Mutations in a minibinder against a DUF3253 domain-containing protein

Target, DUF3253 domain-containing protein: MTTILHSPTLDSILMVEEALQHMNYPKKTELWKALPKKMMYQTFCLIIDYLEQSGKLLMDKDGRIVWTWNPTMIKKIQKPGVKLR

Starting minibinder: SEAKYKFKARIALQVLAALLEEAKAASPENAEQLQKIIEAIRELLSKLDKLSVEEIKKEFRKIYDMLKGVVNKLPENLKEEIGIFMKILKDMM

This is the structural model for those sequences.
Amino acid sequence: MTTILHSPTLDSILMVEEALQHMNYPKKTELWKALPKKMMYQTFCLIIDYLEQSGKLLMDKDGRIVWTWNPTMIKKIQKPGVKLR
Amino acid sequence: SEAKYKFKARIALQVLAALLEEAKAASPENAEQLQKIIEAIRELLSKLDKLSVEEIKKEFRKIYDMLKGVVNKLPENLKEEIGIFMKILKDMM
Repeated sequence: MTTILHSPTLDSILMVEEALQHMNYPKKTELWKALPKKMMYQTFCLIIDYLEQSGKLLMDKDGRIVWTWNPTMIKKIQKPGVKLR
Repeated sequence: SEAKYKFKARIALQVLAALLEEAKAASPENAEQLQKIIEAIRELLSKLDKLSVEEIKKEFRKIYDMLKGVVNKLPENLKEEIGIFMKILKDMM
């Protein structure tokens, strides 16, 4: 069955981002359980997929997640004429 | 997919290079060794789109082995952070 899209709210995306930034290399399930507000797991997985595709986190084979978004670092490595992405 | 692999590789290498620049500043006695690793990472980044996945894995092995030679000499906070990205590289080999 194809998932019917429940677009995550901006608030739910920001909640996941904030929680991840305050945790040290958590498993995906640990992050989900630590959220300050209840969220369906399927919605949480959509948010994780979005953040990963956006380059804001990486996941290892054990399902552990690290936050990788650093706007200052991105500016330092970006050269004139090179597009971000 | 290959595009997704290379995207992940680019992010991991970029963060790792930034952490190693921090480590070089924090550990002058290891600066030459760290600089060699940074240069290897920058070189791989510059040609990443042109390499096959297999060629990238080979370069990851080289970078990983160089990191193993220095990581335990670094301040604890940097050792921990760099270790996370070493794990991610190892997973991708």

All structures and binding effects below were computed, and none was measured in a laboratory.

1. F7->V + I11->R was made in helix 1 of the starting binder, the initial template (the best design so far). F7 had packed on target Q53 and G55, and I11 on target G55, L58 and T68. Predicted binding was worse, and the template was kept. The pose shifted, with R11 hydrogen-bonding to target G55 and T68 while V7 only grazed E52 and Q53. The new bonds may not have offset the lost aromatic packing.

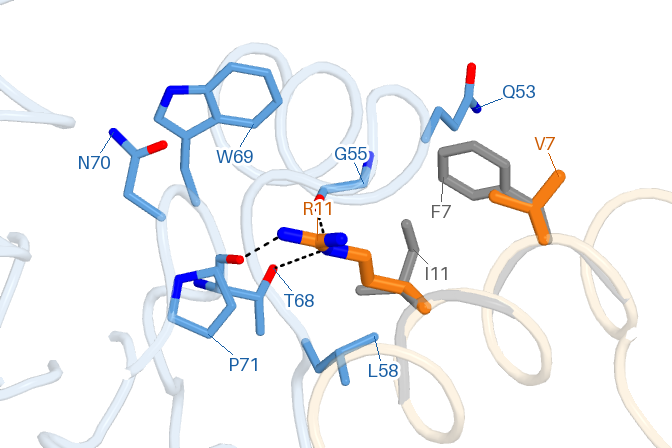
F7->V + I11->R near target Q53, G55, L58 and T68, with the old binder laid onto the new pose (old side chains gray, new ones orange, target residues blue). These views use one predicted model apiece and draw its polar contacts as dashes; the text counts only contacts that most of the models share.

2. F85->E + D91->E altered helix 4, where F85 had rested on target L58, V66 and T68, and D91 had hydrogen-bonded to target K61 close to D60. The pair appeared to hurt predicted binding severely and was dropped. No reliable pose emerged. A carboxylate on that largely nonpolar patch would be costly to bury, making F85->E the likelier cause.

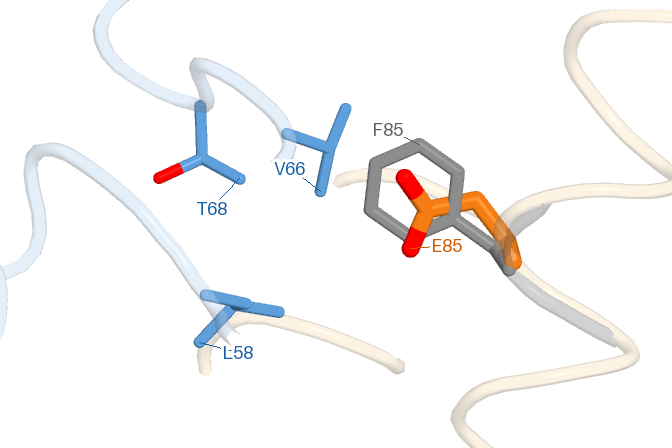
F85->E near target L58, V66 and T68, with the variant laid onto the template's pose.

3. F7->Y + K8->V replaced the ring lying on target Q53 and G55 and the lysine bonded to the backbone of target M59. The modelled interaction lost much of its strength, so the template stood. Y7 retained the packing and added backbone hydrogen bonds, but V8 scarcely reached target L58, and binder D91 lost a bond to K61. Valine's inability to replace the lysine's hydrogen bond was a plausible cause.

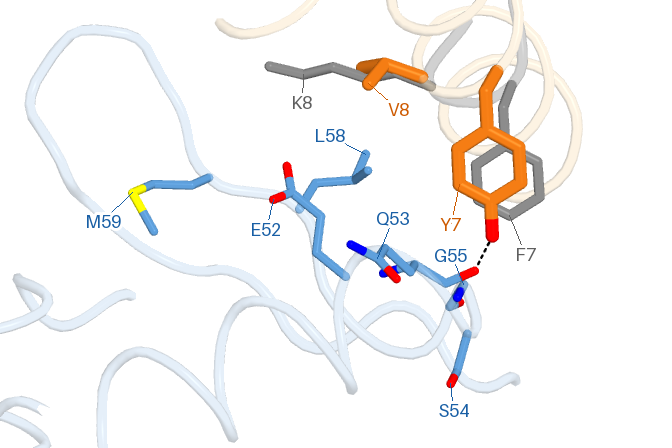
F7->Y + K8->V near target Q53, G55, L58 and M59.

4. E21->M + D91->E changed a helix 1 residue with no steady target contact, along with the aspartate bonded to target K61. The variant was expected to bind more strongly and became the template. M21 packed on target K76 and I77, binder A17 and A18 also met I77, and binder R42 bonded to its backbone. E91 kept the K61 bonds and added packing on D60. Better coverage of the hydrophobic I77 may have helped, though neither mutation was tested alone.

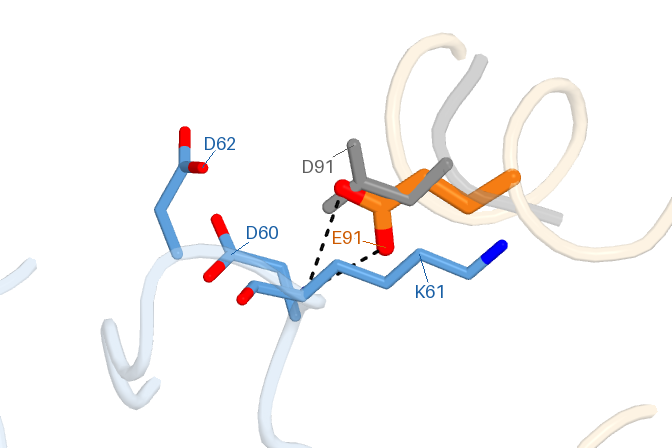
D91->E near target D60, K61 and D62.

5. V15->N + R42->Y involved a valine packed on target T68 and the helix 2 arginine bonded to the backbone of target I77. This binder underperformed the template in the prediction and was set aside. N15 bonded to the T68 backbone and Y42 packed on target I77 and P80, but the I77 bond and binder M21's contact with K76 disappeared. Those losses, or the cost of burying a polar amide, could have been responsible.

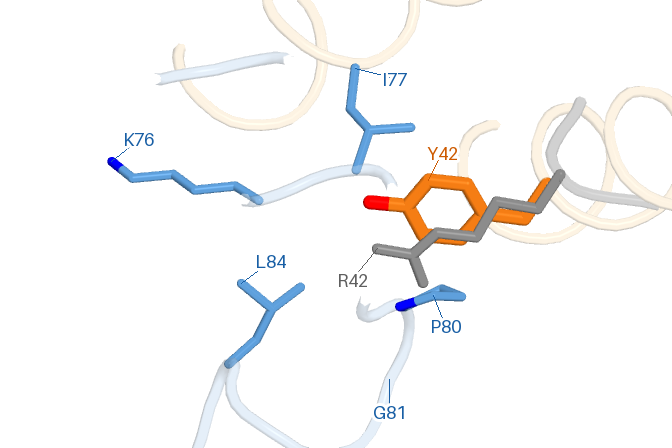
R42->Y near target K76, I77 and P80.

6. I11->V + A18->Y shortened the residue on target G55, L58 and T68 and enlarged the one on target M73 and I77. Predicted affinity showed no real departure from the template, which was retained. V11 no longer reached G55, Y18 packed on M73 and K76, and binder V15 gained M73. A loss and a gain may have cancelled, or both mutations may have mattered little.

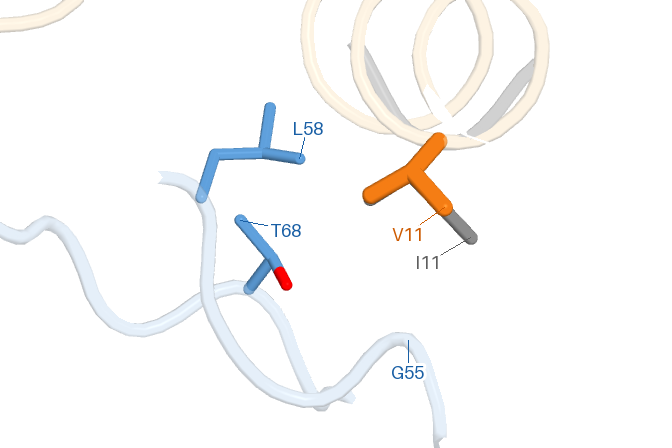
I11->V near target G55, L58 and T68.

7. F7->H + A18->D placed polar residues where the binder had packed on target Q53 and G55 and on M73 and I77, respectively. Computed binding was about equivalent, and the template was unchanged. H7 bonded to the backbone of target E52 and Q53, while D18 still touched M73. Binder A17 and R42 lost I77, and M21 lost K76. The contacts did not readily explain why this was tolerated.

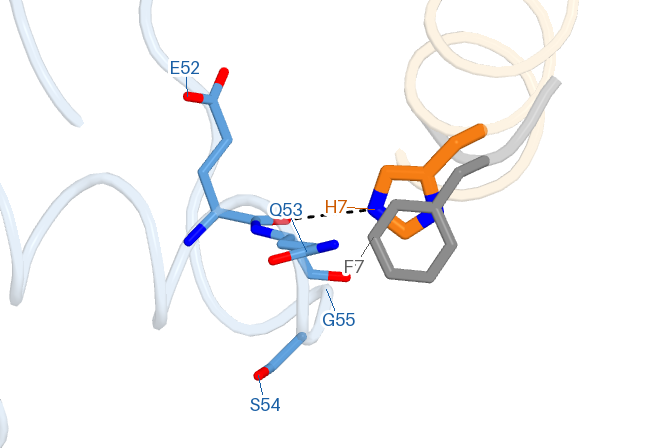
F7->H near target E52, Q53, S54 and G55.

8. V15->Y + I88->V exchanged the side chains packed on target T68 and L58, respectively. The combination seemed to hurt binding in the model and was discarded. Y15 touched both T68 and M73, whereas V88 hardly met L58. Thinner hydrophobic cover on L58 was one possible cause, and a ring too bulky for position 15 was another.

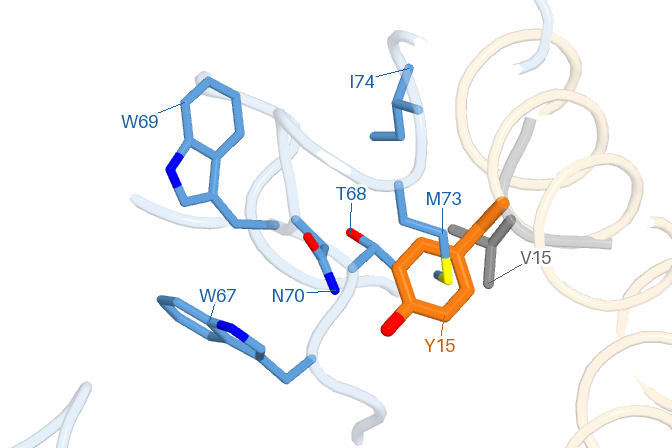
V15->Y near target T68, N70 and M73.

9. A12->Q + E91->D enlarged a helix 1 alanine that had just brushed target L58 and shortened the glutamate lying against target D60 and K61. The predicted interaction weakened greatly, leaving the template in place. The variant had no dependable pose. Because D91 had been compatible with the starting complex, suspicion fell mainly on Q12, which may have lacked room beside L58.

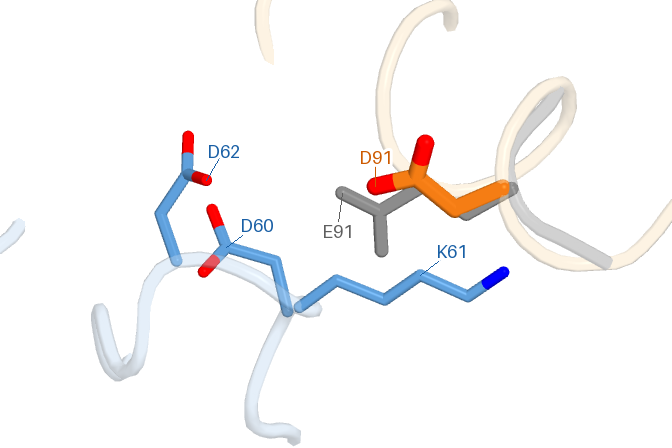
E91->D near target D60, K61 and D62, with the variant laid onto the template's pose.

10. K8->D + F85->H reversed the charge of the residue bonded to the target M59 backbone and substituted the ring on target V66 and T68. Far weaker binding was predicted, and neither mutation was carried forward. The complex could not be modelled with confidence. Aspartate cannot donate lysine's hydrogen bond, and histidine is more polar than phenylalanine. Either could have mattered, consistent with variants 2 and 3.

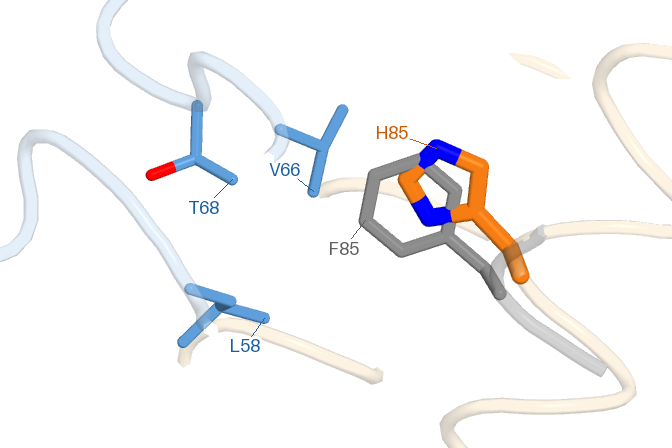
F85->H near target L58, V66 and T68, with the variant laid onto the template's pose.

11. R42->K + K87->R swapped basic residues. R42 had bonded to the target I77 backbone, and K87 in helix 4 had formed salt bridges with target D60 and D62. The modelled binder fell short of the template and was not adopted. K42 made no steady contact. R87 kept D60 and packed on target Y25, but lost D62 and approached the positively charged target R64. Side-chain shape therefore seemed to matter even with charge conserved.

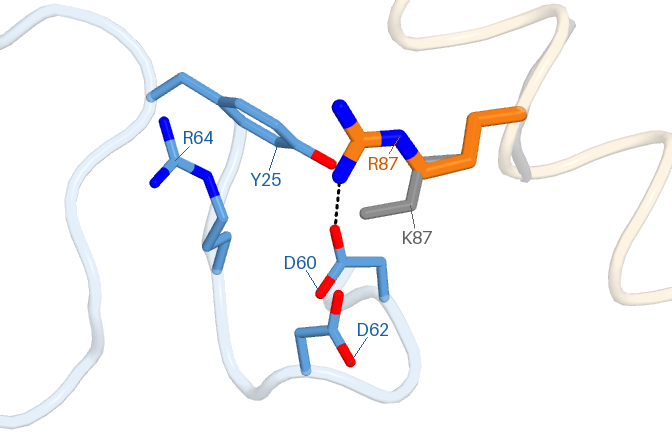
K87->R near target Y25, D60, D62 and R64.

12. A18->Y + E81->Q combined a mutation at the alanine on target M73 and I77 with one at a helix 4 glutamate lacking steady target contact. Predicted affinity improved, and this variant became the template. Y18 packed on M73 and K76 and hydrogen-bonded to target N70. Binder V15 gained M73, and binder E22 formed a salt bridge with K76. The ring probably covered this target helix more fully. However, it had brought no net gain in variant 6, and Q81, still without steady contact, may have contributed by removing a charge.

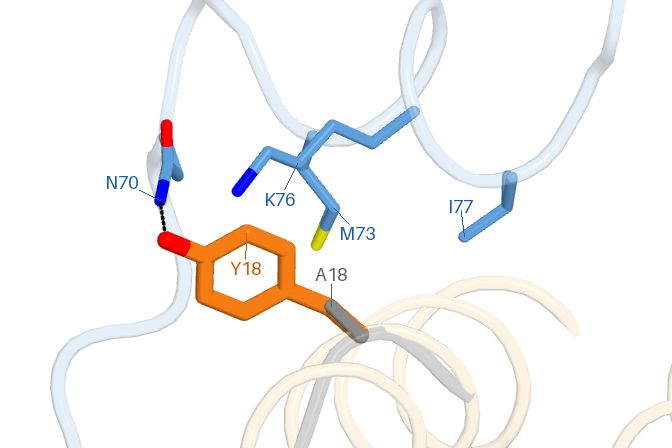
A18->Y near target N70, M73, K76 and I77.

13. Q14->E + R42->Y changed the helix 1 glutamine on target M73, I74 and I77 and the arginine bonded to the I77 backbone. Computed binding was better, and both mutations entered the template. E14 packed on target I77, L84 and R85, forming a salt bridge and a backbone hydrogen bond with R85. Y42 preserved the I77 bond and packed on target K79 and V82. Binder R10 bonded to the target K83 backbone and F7 gained S54, although Y18 lost N70. Engaging the target's basic C-terminal tail probably explained the gain, and Y42 had not sufficed in variant 5.

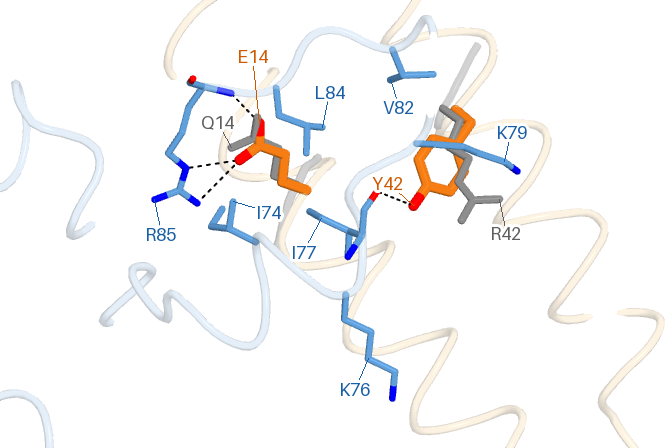
Q14->E + R42->Y near target I77, K79, V82, L84 and R85.

14. F7->L + E14->Q removed the ring on target Q53, S54 and G55 and neutralized the partner of target R85. The pair appeared very damaging to predicted binding and was dropped. L7 touched only Q53, Q14 touched only I77, and binder R10 lost target K83. Release of the tail was a likely cause, although reduced packing at position 7 could have added to it.

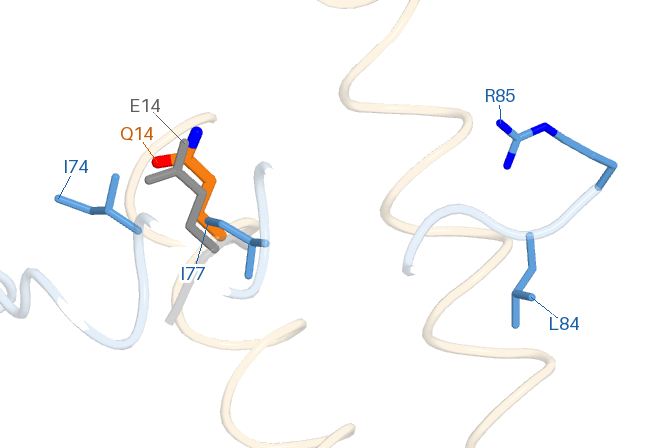
E14->Q near target I74, I77, L84 and R85.

15. I11->V + E14->Q trimmed the isoleucine on target G55, L58, T68 and R85 and again neutralized the glutamate paired with R85. The modelled interaction lost considerable strength, and the template was kept. Both positions lost R85, and binder R10 again lost its bond to K83, although Y42 gained target L84. Since I11->V had been tolerated in variant 6, the shared E14->Q was the likeliest source of both large declines.

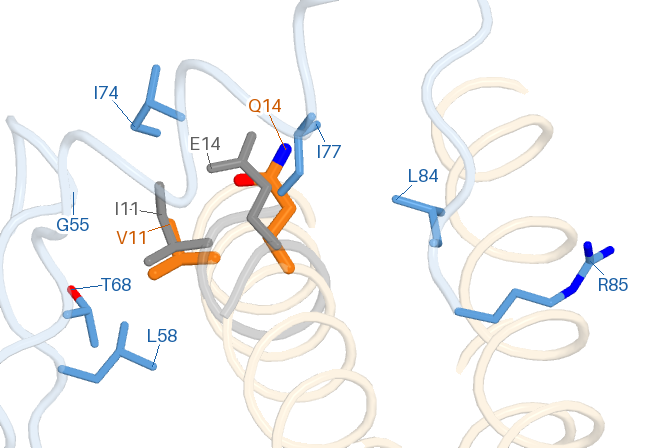
I11->V + E14->Q near target G55, L58, T68, I77, L84 and R85.

16. E14->P + E91->Q replaced the glutamate holding target R85 and the one lying against target D60 and K61. Weaker binding was expected, so the template remained. P14 touched only target L84, and binder F7, L45 and F85 lost target S54, V82 and L58, respectively. Q91 kept its hydrogen bonding to K61 without the like charge beside D60. Loss of the R85 salt bridge probably outweighed any such relief. The decline was smaller than with Q14, perhaps because binder R10 kept its bond to K83.

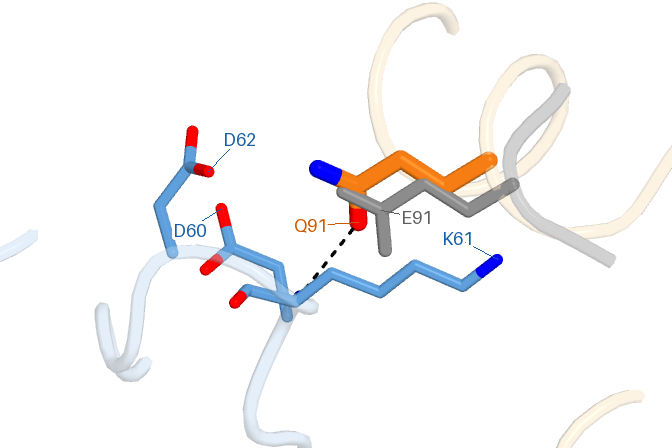
E91->Q near target D60, K61 and D62.

The best design overall was variant 13, predicted to bind far better than the starting binder, with a confidently modelled interface. It carried Q14->E + A18->Y + E21->M + R42->Y + E81->Q + D91->E.

Final minibinder: SEAKYKFKARIALEVLAYLLMEAKAASPENAEQLQKIIEAIYELLSKLDKLSVEEIKKEFRKIYDMLKGVVNKLPENLKEQIGIFMKILKEMM

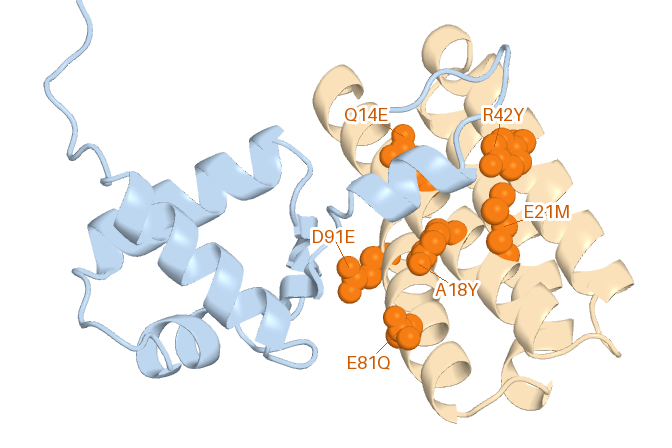
The whole final complex, with the target pale blue, the binder pale orange and side chains that differ from the start as orange spheres.

For this target, the predictions favored a hydrophobic center, with binder I11, V15, I84, F85 and I88 covering target Y25, L58, V66 and T68. Beside it, they favored large side chains such as Y18 and M21 against target M73, K76 and I77. The target's tail was best held by a glutamate at binder position 14, paired with R85 and supported by R10, Y42, L45 and D49. Lysines suited binder position 8, for the target M59 backbone, and position 87, for target D60 and D62. A ring was preferred at position 7, and glutamate at 91 was accepted despite nearby D60.

The predictions disfavored removing the charge at binder position 14, placing polar residues at 85, replacing K8, enlarging A12, and shortening I88 or using non-aromatic residues at 7. Because mutations were always made in pairs, these preferences were inferences, best supported where a pattern recurred, as at positions 8, 14 and 85.